Designing a minibinder against a MerR family regulator

The target is a MerR family transcriptional regulator from Fictibacillus macauensis.

Target sequence: MTEAMGVTAHTLRYYEKIGLLPSIERDASGYRRYTEEDLNWLKFITKLRESNMPIRDILQYGALIKEGNHTRAARKELLQQHKEYIEQQMALLQVGLEIVNEKIMYYQEKEKGDQGLCQT

Starting binder: SPTLRKIERMIGQAKAKIDEYAAEIARLKAEGGKDAKRRVYNNKKMHGMKRDILATLQDFAASLQ

The predicted pose of the binder on its target:
Amino acid sequence: MTEAMGVTAHTLRYYEKIGLLPSIERDASGYRRYTEEDLNWLKFITKLRESNMPIRDILQYGALIKEGNHTRAARKELLQQHKEYIEQQMALLQVGLEIVNEKIMYYQEKEKGDQGLCQT
Amino acid sequence: SPTLRKIERMIGQAKAKIDEYAAEIARLKAEGGKDAKRRVYNNKKMHGMKRDILATLQDFAASLQ
């Protein structure tokens, strides 16, 4: 189950330790029993972590949820800031790709010139 | 070059955002209040992110000289 979600058992214990996941009581067979709500929360925070959202910011987001419905604007603001971070990383990668492409084209033209010199 | 002009626009935008975050941090510190520490932290984080972006863009521009 943890590997299907891309999260190790070590990471799950860490999230429980820092309060990002609730402490899960074991069932009669000794296995952790996660609710559907817990699994959906875990999927969400895993994606935020994969896009480099700091643990402290995810903890802030979770704390805002626990505080109640009056914090919805603050939750939105926090995610909007992370969205901006992601958009900026994408823009930097696109510029980097354009720079690399310009260098590739430069060398393609140099190869054509070299081939012409070798043939003559 | 079109790429250098794009980078120069992005540098200008980053500088403007850096100033906006700095002003917001100053406003939040002066205002205080219930959420001030959290909002100051968040704005300092965004300010730092934009300064890192600015530095990277300036390196890109230099590489195209």
């Amino acid at each position: 189950m943890t590997e299907a979600m891309g999260v190790t058992a070590h990471t799950l214990r860490y999230y429980e330790k820092i309060g990002l996941l609730p402490s899960i009581e074991r069932d009669a067979s000794g296995y952790r029993r996660y609710t559907e709500e817990d699994l959906n929360w875990l999927k969400f925070i895993t994606k935020l972590r994969e896009s480099n959202m700091p643990i402290r910011d995810i903890l802030q987001y979770g704390a805002l949820i626990k505080e109640g419905n009056h914090t919805r604007a603050a939750r939105k603001e926090l995610l909007q800031q992370h969205k901006e971070y992601i958009e900026q990383q994408m823009a930097l990668l696109q510029v980097g790709l354009e720079i690399v492409n310009e260098k590739i084209m430069y060398y393609q033209e140099k190869e054509k010139g070299d081939q012409g010199l070798c043939q003559t | 070059s079109p790429t250098l002009r794009k980078i120069e626009r992005m540098i200008g935008q980053a500088k403007a955002k850096i100033d906006e975050y700095a002003a917001e941090i100053a406003r939040l510190k002066a205002e205080g209040g219930k959420d001030a520490k959290r909002r100051v932290y968040n704005n300092k984080k965004m300010h730092g992110m934009k300064r890192d972006i600015l530095a990277t863009l300036q390196d890109f521009a230099a590489s195209l000289q």

Every structure and outcome here is a computed prediction, and none is a measurement.

Round 1 puts asparagine in place of the binder's Met10, which rests against target Ala91 and Val95. We'd expect this variant to bind more weakly than the starting design. Asn10 only grazes Val95, and new contacts on the binder's second helix do not compensate. A short polar side chain probably covers this nonpolar patch poorly.

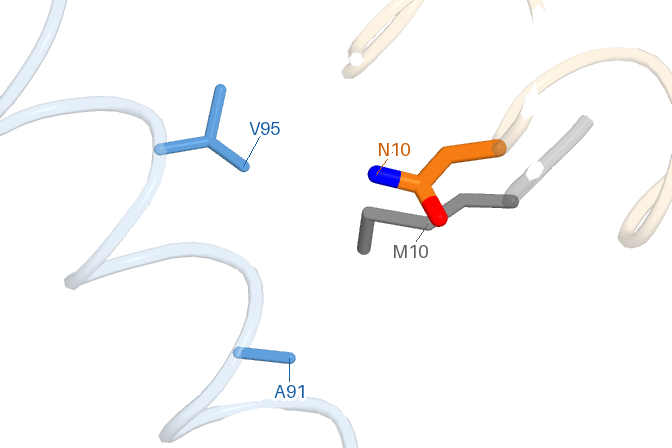
Asparagine (orange) in place of Met10 (gray), with target Ala91 and Val95 in blue. Here and below, any dashes link polar atoms that lie close in one sampled model; the description keeps to bonds found in a majority of the models.

Round 2 tries lysine in place of Thr3, which hydrogen bonds to target Glu102. In brief, the prediction is far worse. The binder cannot be placed reliably on the target, so there are no contacts to explain why. A nearby glutamate is evidently no guarantee that lysine will help.

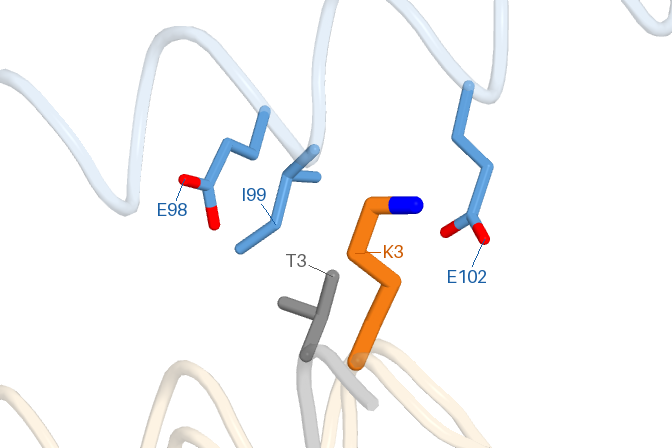
Lysine in place of Thr3, with target Glu98, Ile99 and Glu102.

Round 3 puts tyrosine in place of Lys6, which forms a salt bridge with target Glu98. In silico, this should lower affinity. The ring lies against target Val95, but the bridge is gone, and binder Leu64 loses contact with target Ile99. The added packing seems not to repay these losses.

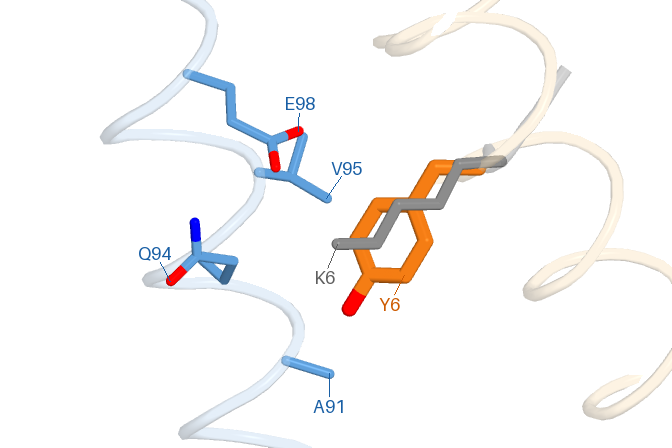
Tyrosine in place of Lys6, with target Val95 and Glu98.

Round 4 tries arginine in place of Tyr41, which leans on target Arg56. We'd expect weaker binding than with the starting design, still the best so far. Arg41 merely brushes target Gln60, and binder Arg38, Lys45 and Lys50 lose interactions too. A positive charge facing Arg56 may unsettle this stretch of the second helix.

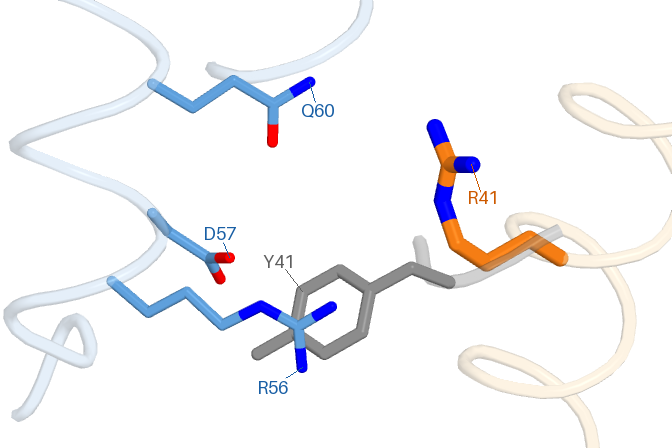
Arginine in place of Tyr41, with target Arg56, Asp57 and Gln60.

Round 5 puts serine in place of Ile53, a second-helix residue touching target Gln88 and Leu92. In a word, the prediction is better, and Ser53 is carried forward. Serine keeps only the Gln88 contact, so the contacts do not explain the gain. Perhaps a smaller side chain lets the helix sit more comfortably.

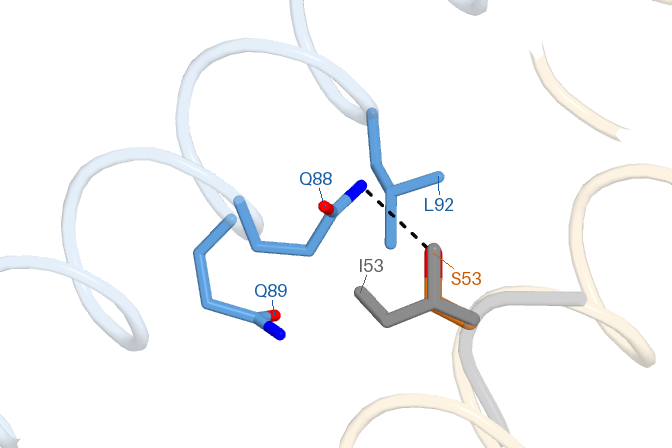
Serine in place of Ile53, with target Gln88 and Leu92.

Round 6 tries histidine in place of Lys45, which lies against target Asp57 in a salt bridge. By computation, affinity should fall, so lysine stays. His45 touches target Gln81 instead. Binder Asn42 loses its hydrogen bond to target Gln60, although binder Arg38 gains a bridge to target Glu77. Histidine, shorter and mostly uncharged, probably cannot stand in for lysine at Asp57.

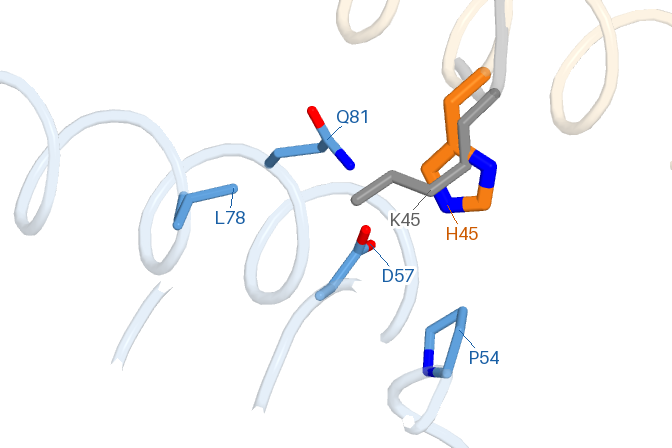
Histidine in place of Lys45, with target Asp57 and Gln81.

Round 7 puts aspartate in place of Glu8, a first-helix residue with no lasting target contact. We'd expect binding on par with the best design so far. Aspartate finds no partner either, which likely explains the tie, and Glu8 stays.

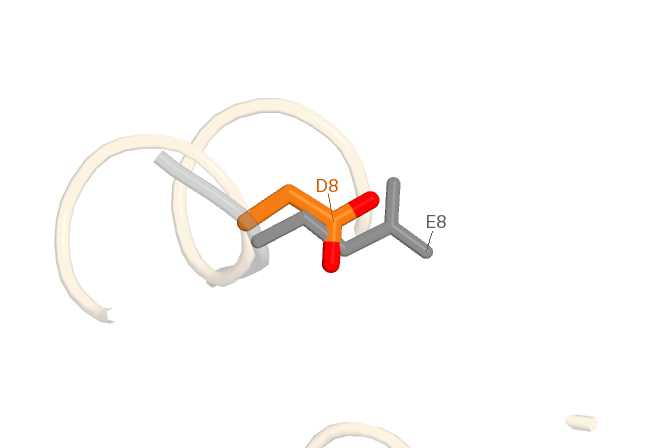
Aspartate in place of Glu8, with no target residue close enough to draw.

Round 8 tries tyrosine in place of Lys50, which in the best design so far hydrogen bonds to target Gln88. The computed verdict is better, and Tyr50 is kept alongside Ser53. It packs against target Glu84 and Gln88 and hydrogen bonds to Glu84. Binder Lys17 also gains a salt bridge with Glu84, and binder Lys6 meets target Val95. The ring plausibly covers the carbon stems of Glu84 and Gln88 while its hydroxyl supplies a polar partner.

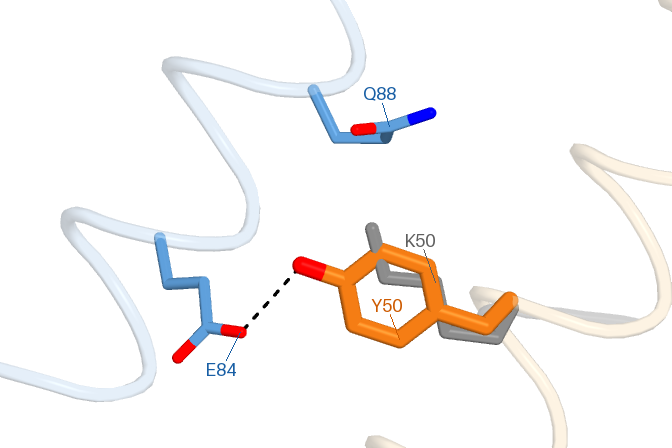
Tyrosine in place of Lys50, with target Glu84 and Gln88.

Round 9 puts threonine in place of Ile7, which sits against target Val95. In silico, affinity should not change, and Ile7 stays. Threonine hardly reaches Val95, but binder Thr3 gains a hydrogen bond to target Glu98, which may offset the loss.

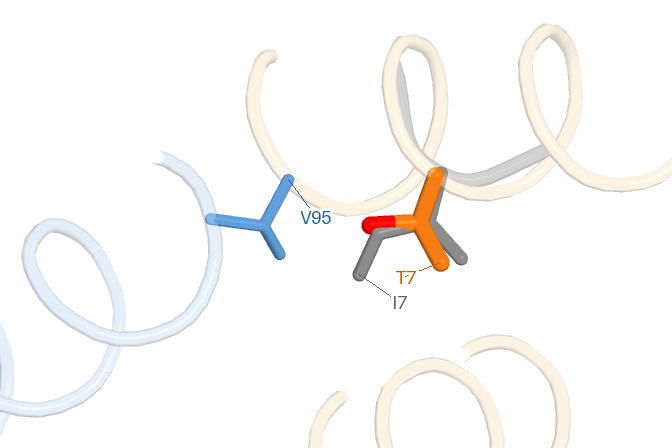
Threonine in place of Ile7, with target Val95.

Round 10 tries arginine in place of Pro2, which lies at the start of the first helix without engaging the target. We'd expect binding to match the best design so far. Arginine makes no stable contact either, probably being too distant, and is not kept.

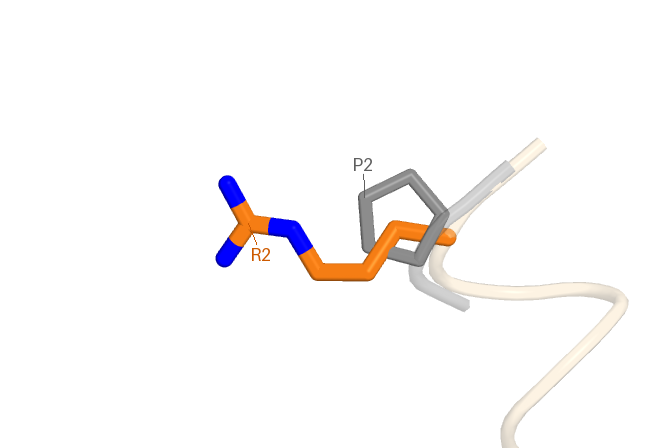
Arginine in place of Pro2, with no target residue close enough to draw.

Round 11 puts arginine in place of Gln58, on the second helix and outside the interface. In a word, the prediction is neutral. The added charge apparently has no target partner, and Gln58 remains.

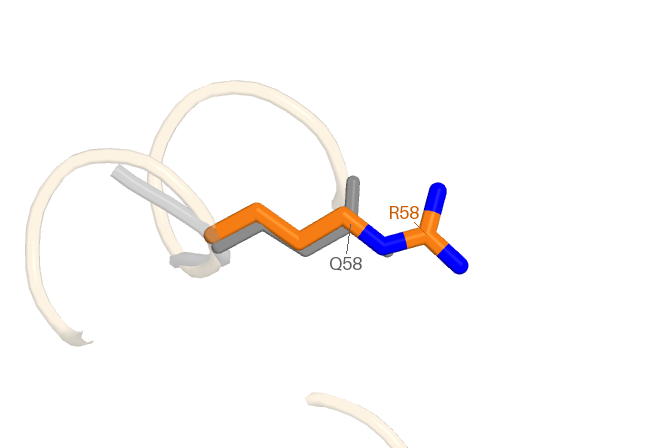
Arginine in place of Gln58, with no target residue close enough to draw.

Round 12 repeats aspartate in place of Glu8, still free of the target now that Tyr50 is present. Modelled affinity should again be unchanged. Neither acid engages the target, so their length seems unimportant, and Glu8 stays.

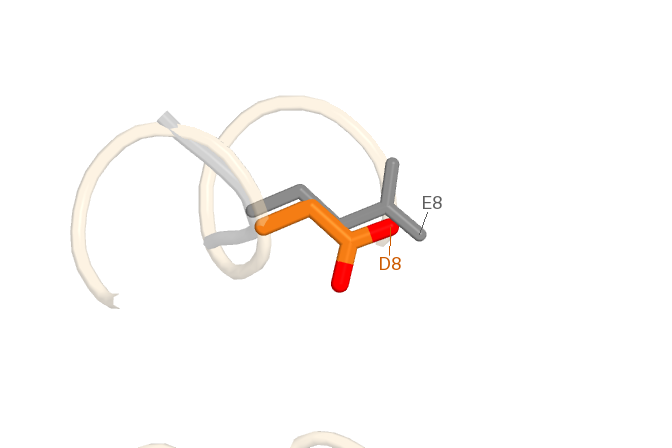
Aspartate in place of Glu8, with no target residue in drawing range.

Round 13 tries lysine in place of Arg39, the salt bridge partner of target Glu77. We'd expect about the same binding, and Arg39 is retained. Lysine keeps the charge but holds no steady contact, suggesting that this bridge contributes little.

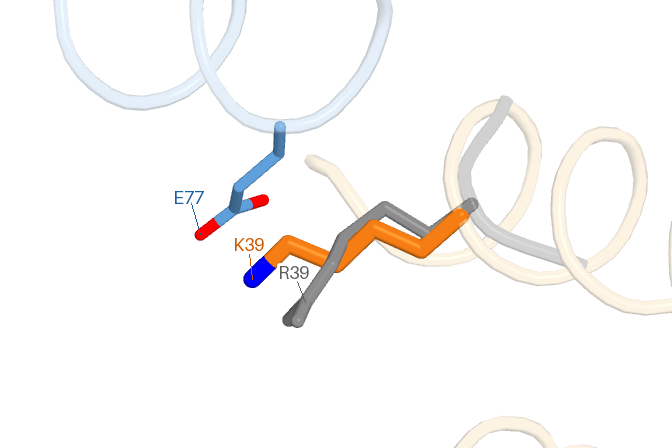
Lysine in place of Arg39, with target Glu77.

Round 14 puts tyrosine in place of Lys45, which pairs with target Asp57. The computed verdict is neutral, and lysine stays. Tyrosine gives up the bridge and settles against target Pro54. Ring packing on proline may supply the compensation that histidine lacks.

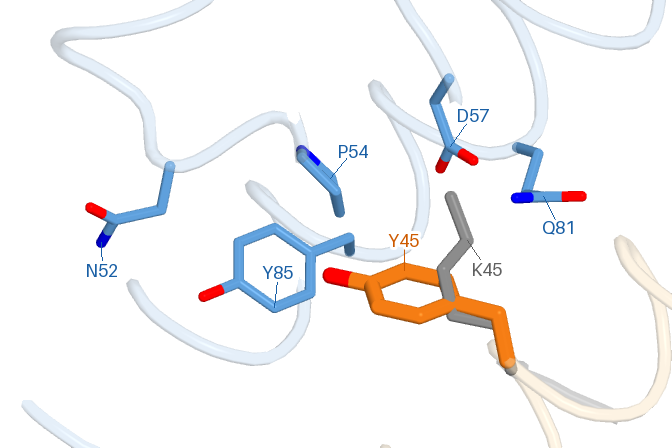
Tyrosine in place of Lys45, with target Pro54 and Asp57.

Round 15 tries isoleucine in place of Ser63, which just skims target Ile99. In silico, this should leave affinity as it is, and it is not kept. Isoleucine makes the same glancing contact, so the position is probably too peripheral to use extra nonpolar surface.

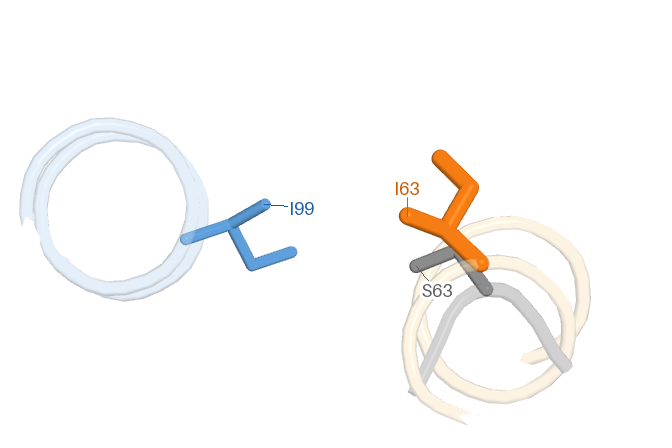
Isoleucine in place of Ser63, with target Ile99.

Round 16 puts isoleucine in place of Thr3, the hydrogen bond partner of target Glu102. We'd expect binding level with the best design so far, and Thr3 stays. Isoleucine trades the bond for packing against target Glu98. Loss of that bond alone is therefore unlikely to explain the lysine result. The branched shape shared by threonine and isoleucine may matter more.

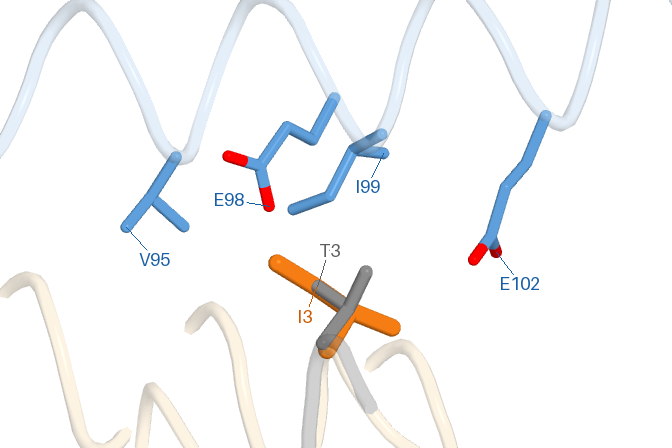
Isoleucine in place of Thr3, with target Glu98 and Glu102.

Round 17 tries arginine in place of Lys45, still bridged to target Asp57. Summed up in a word, the prediction is neutral, and lysine remains. Arginine preserves the bridge and also reaches target Pro54. Either contact seems sufficient, with no evident benefit from both.

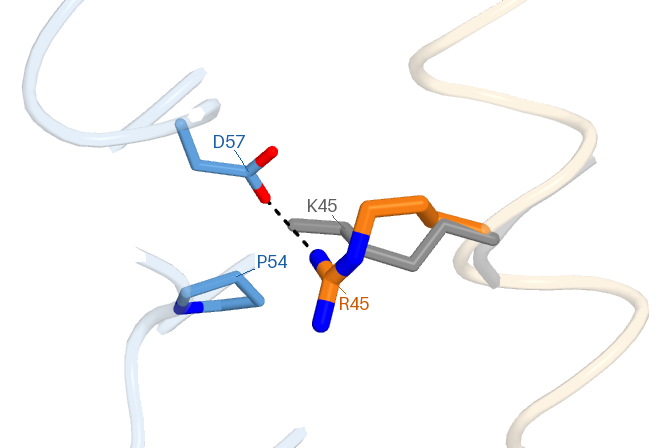
Arginine in place of Lys45, with target Pro54 and Asp57.

Round 18 puts threonine in place of Asn42, which hydrogen bonds to target Gln60. By computation, affinity should hold steady, and Asn42 stays. Threonine bonds to target Gln81 instead, while binder Arg38 gains a bridge to target Glu77. This looks like an even exchange of polar contacts.

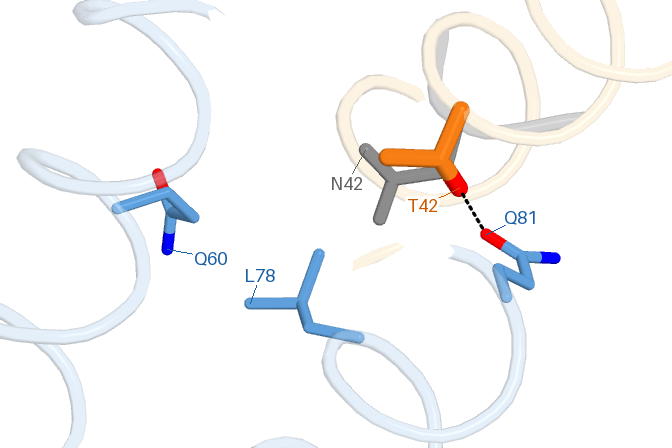
Threonine in place of Asn42, with target Gln60 and Gln81.

Round 19 tries glutamine in place of Met49, which nestles against target Tyr85 and Gln88. We'd expect comparable binding, and Met49 stays. Glutamine still touches Tyr85, though both it and binder Ser53 lose Gln88. Its similar length may preserve the packing that matters most here.

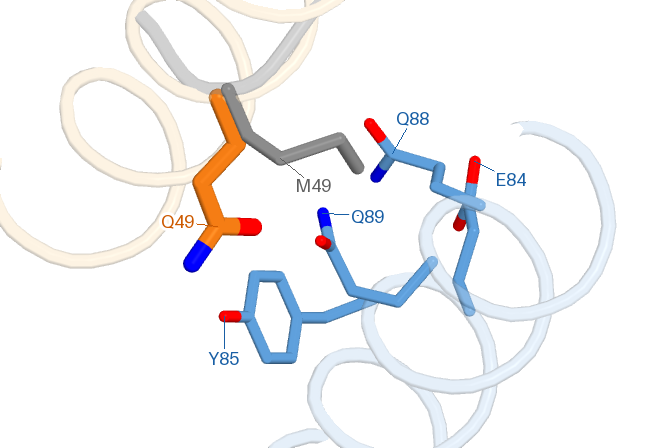
Glutamine in place of Met49, with target Tyr85 and Gln88.

The best design overall carries two replacements, serine in place of Ile53 and tyrosine in place of Lys50. It is predicted to be far better than the start, and its interface is modelled with confidence.

Final binder: SPTLRKIERMIGQAKAKIDEYAAEIARLKAEGGKDAKRRVYNNKKMHGMYRDSLATLQDFAASLQ

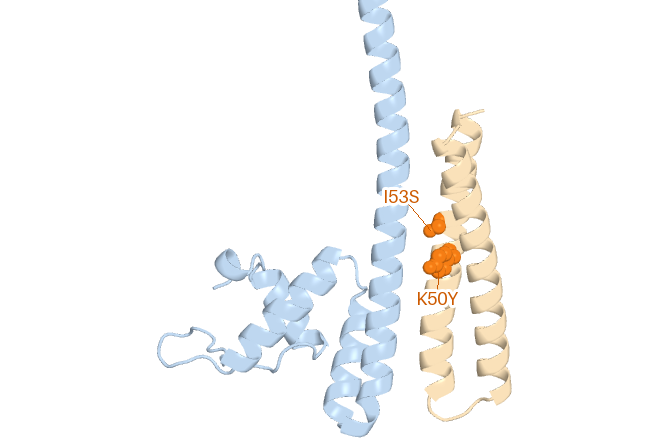
The final complex, with the target pale blue, the binder pale orange and the Ser53 and Tyr50 side chains as orange spheres.

On the binder's first helix, the predictions favor a long nonpolar side chain, Met10, over target Ala91 and Val95, and a positive one, Lys6, beside target Glu98. Positions 3 and 7 accept either threonine or isoleucine. Binder Leu57, Phe60 and Leu64 extend the nonpolar cover across target Leu92, Val95 and Ile99, though no replacement tests their importance.

On the second helix, the predictions favor tyrosine at 50 against target Glu84 and Gln88, a small serine at 53, and aromatic Tyr41 against target Arg56. Position 45 suits a side chain that reaches target Asp57 or Pro54, as lysine, arginine and tyrosine do. Positions 39, 42 and 49 tolerate replacements of similar size, and the changes tried at 2, 8, 58 and 63 offer no gain. The predictions argue against asparagine at 10, tyrosine at 6, arginine at 41, histidine at 45 and, most strongly, lysine at 3.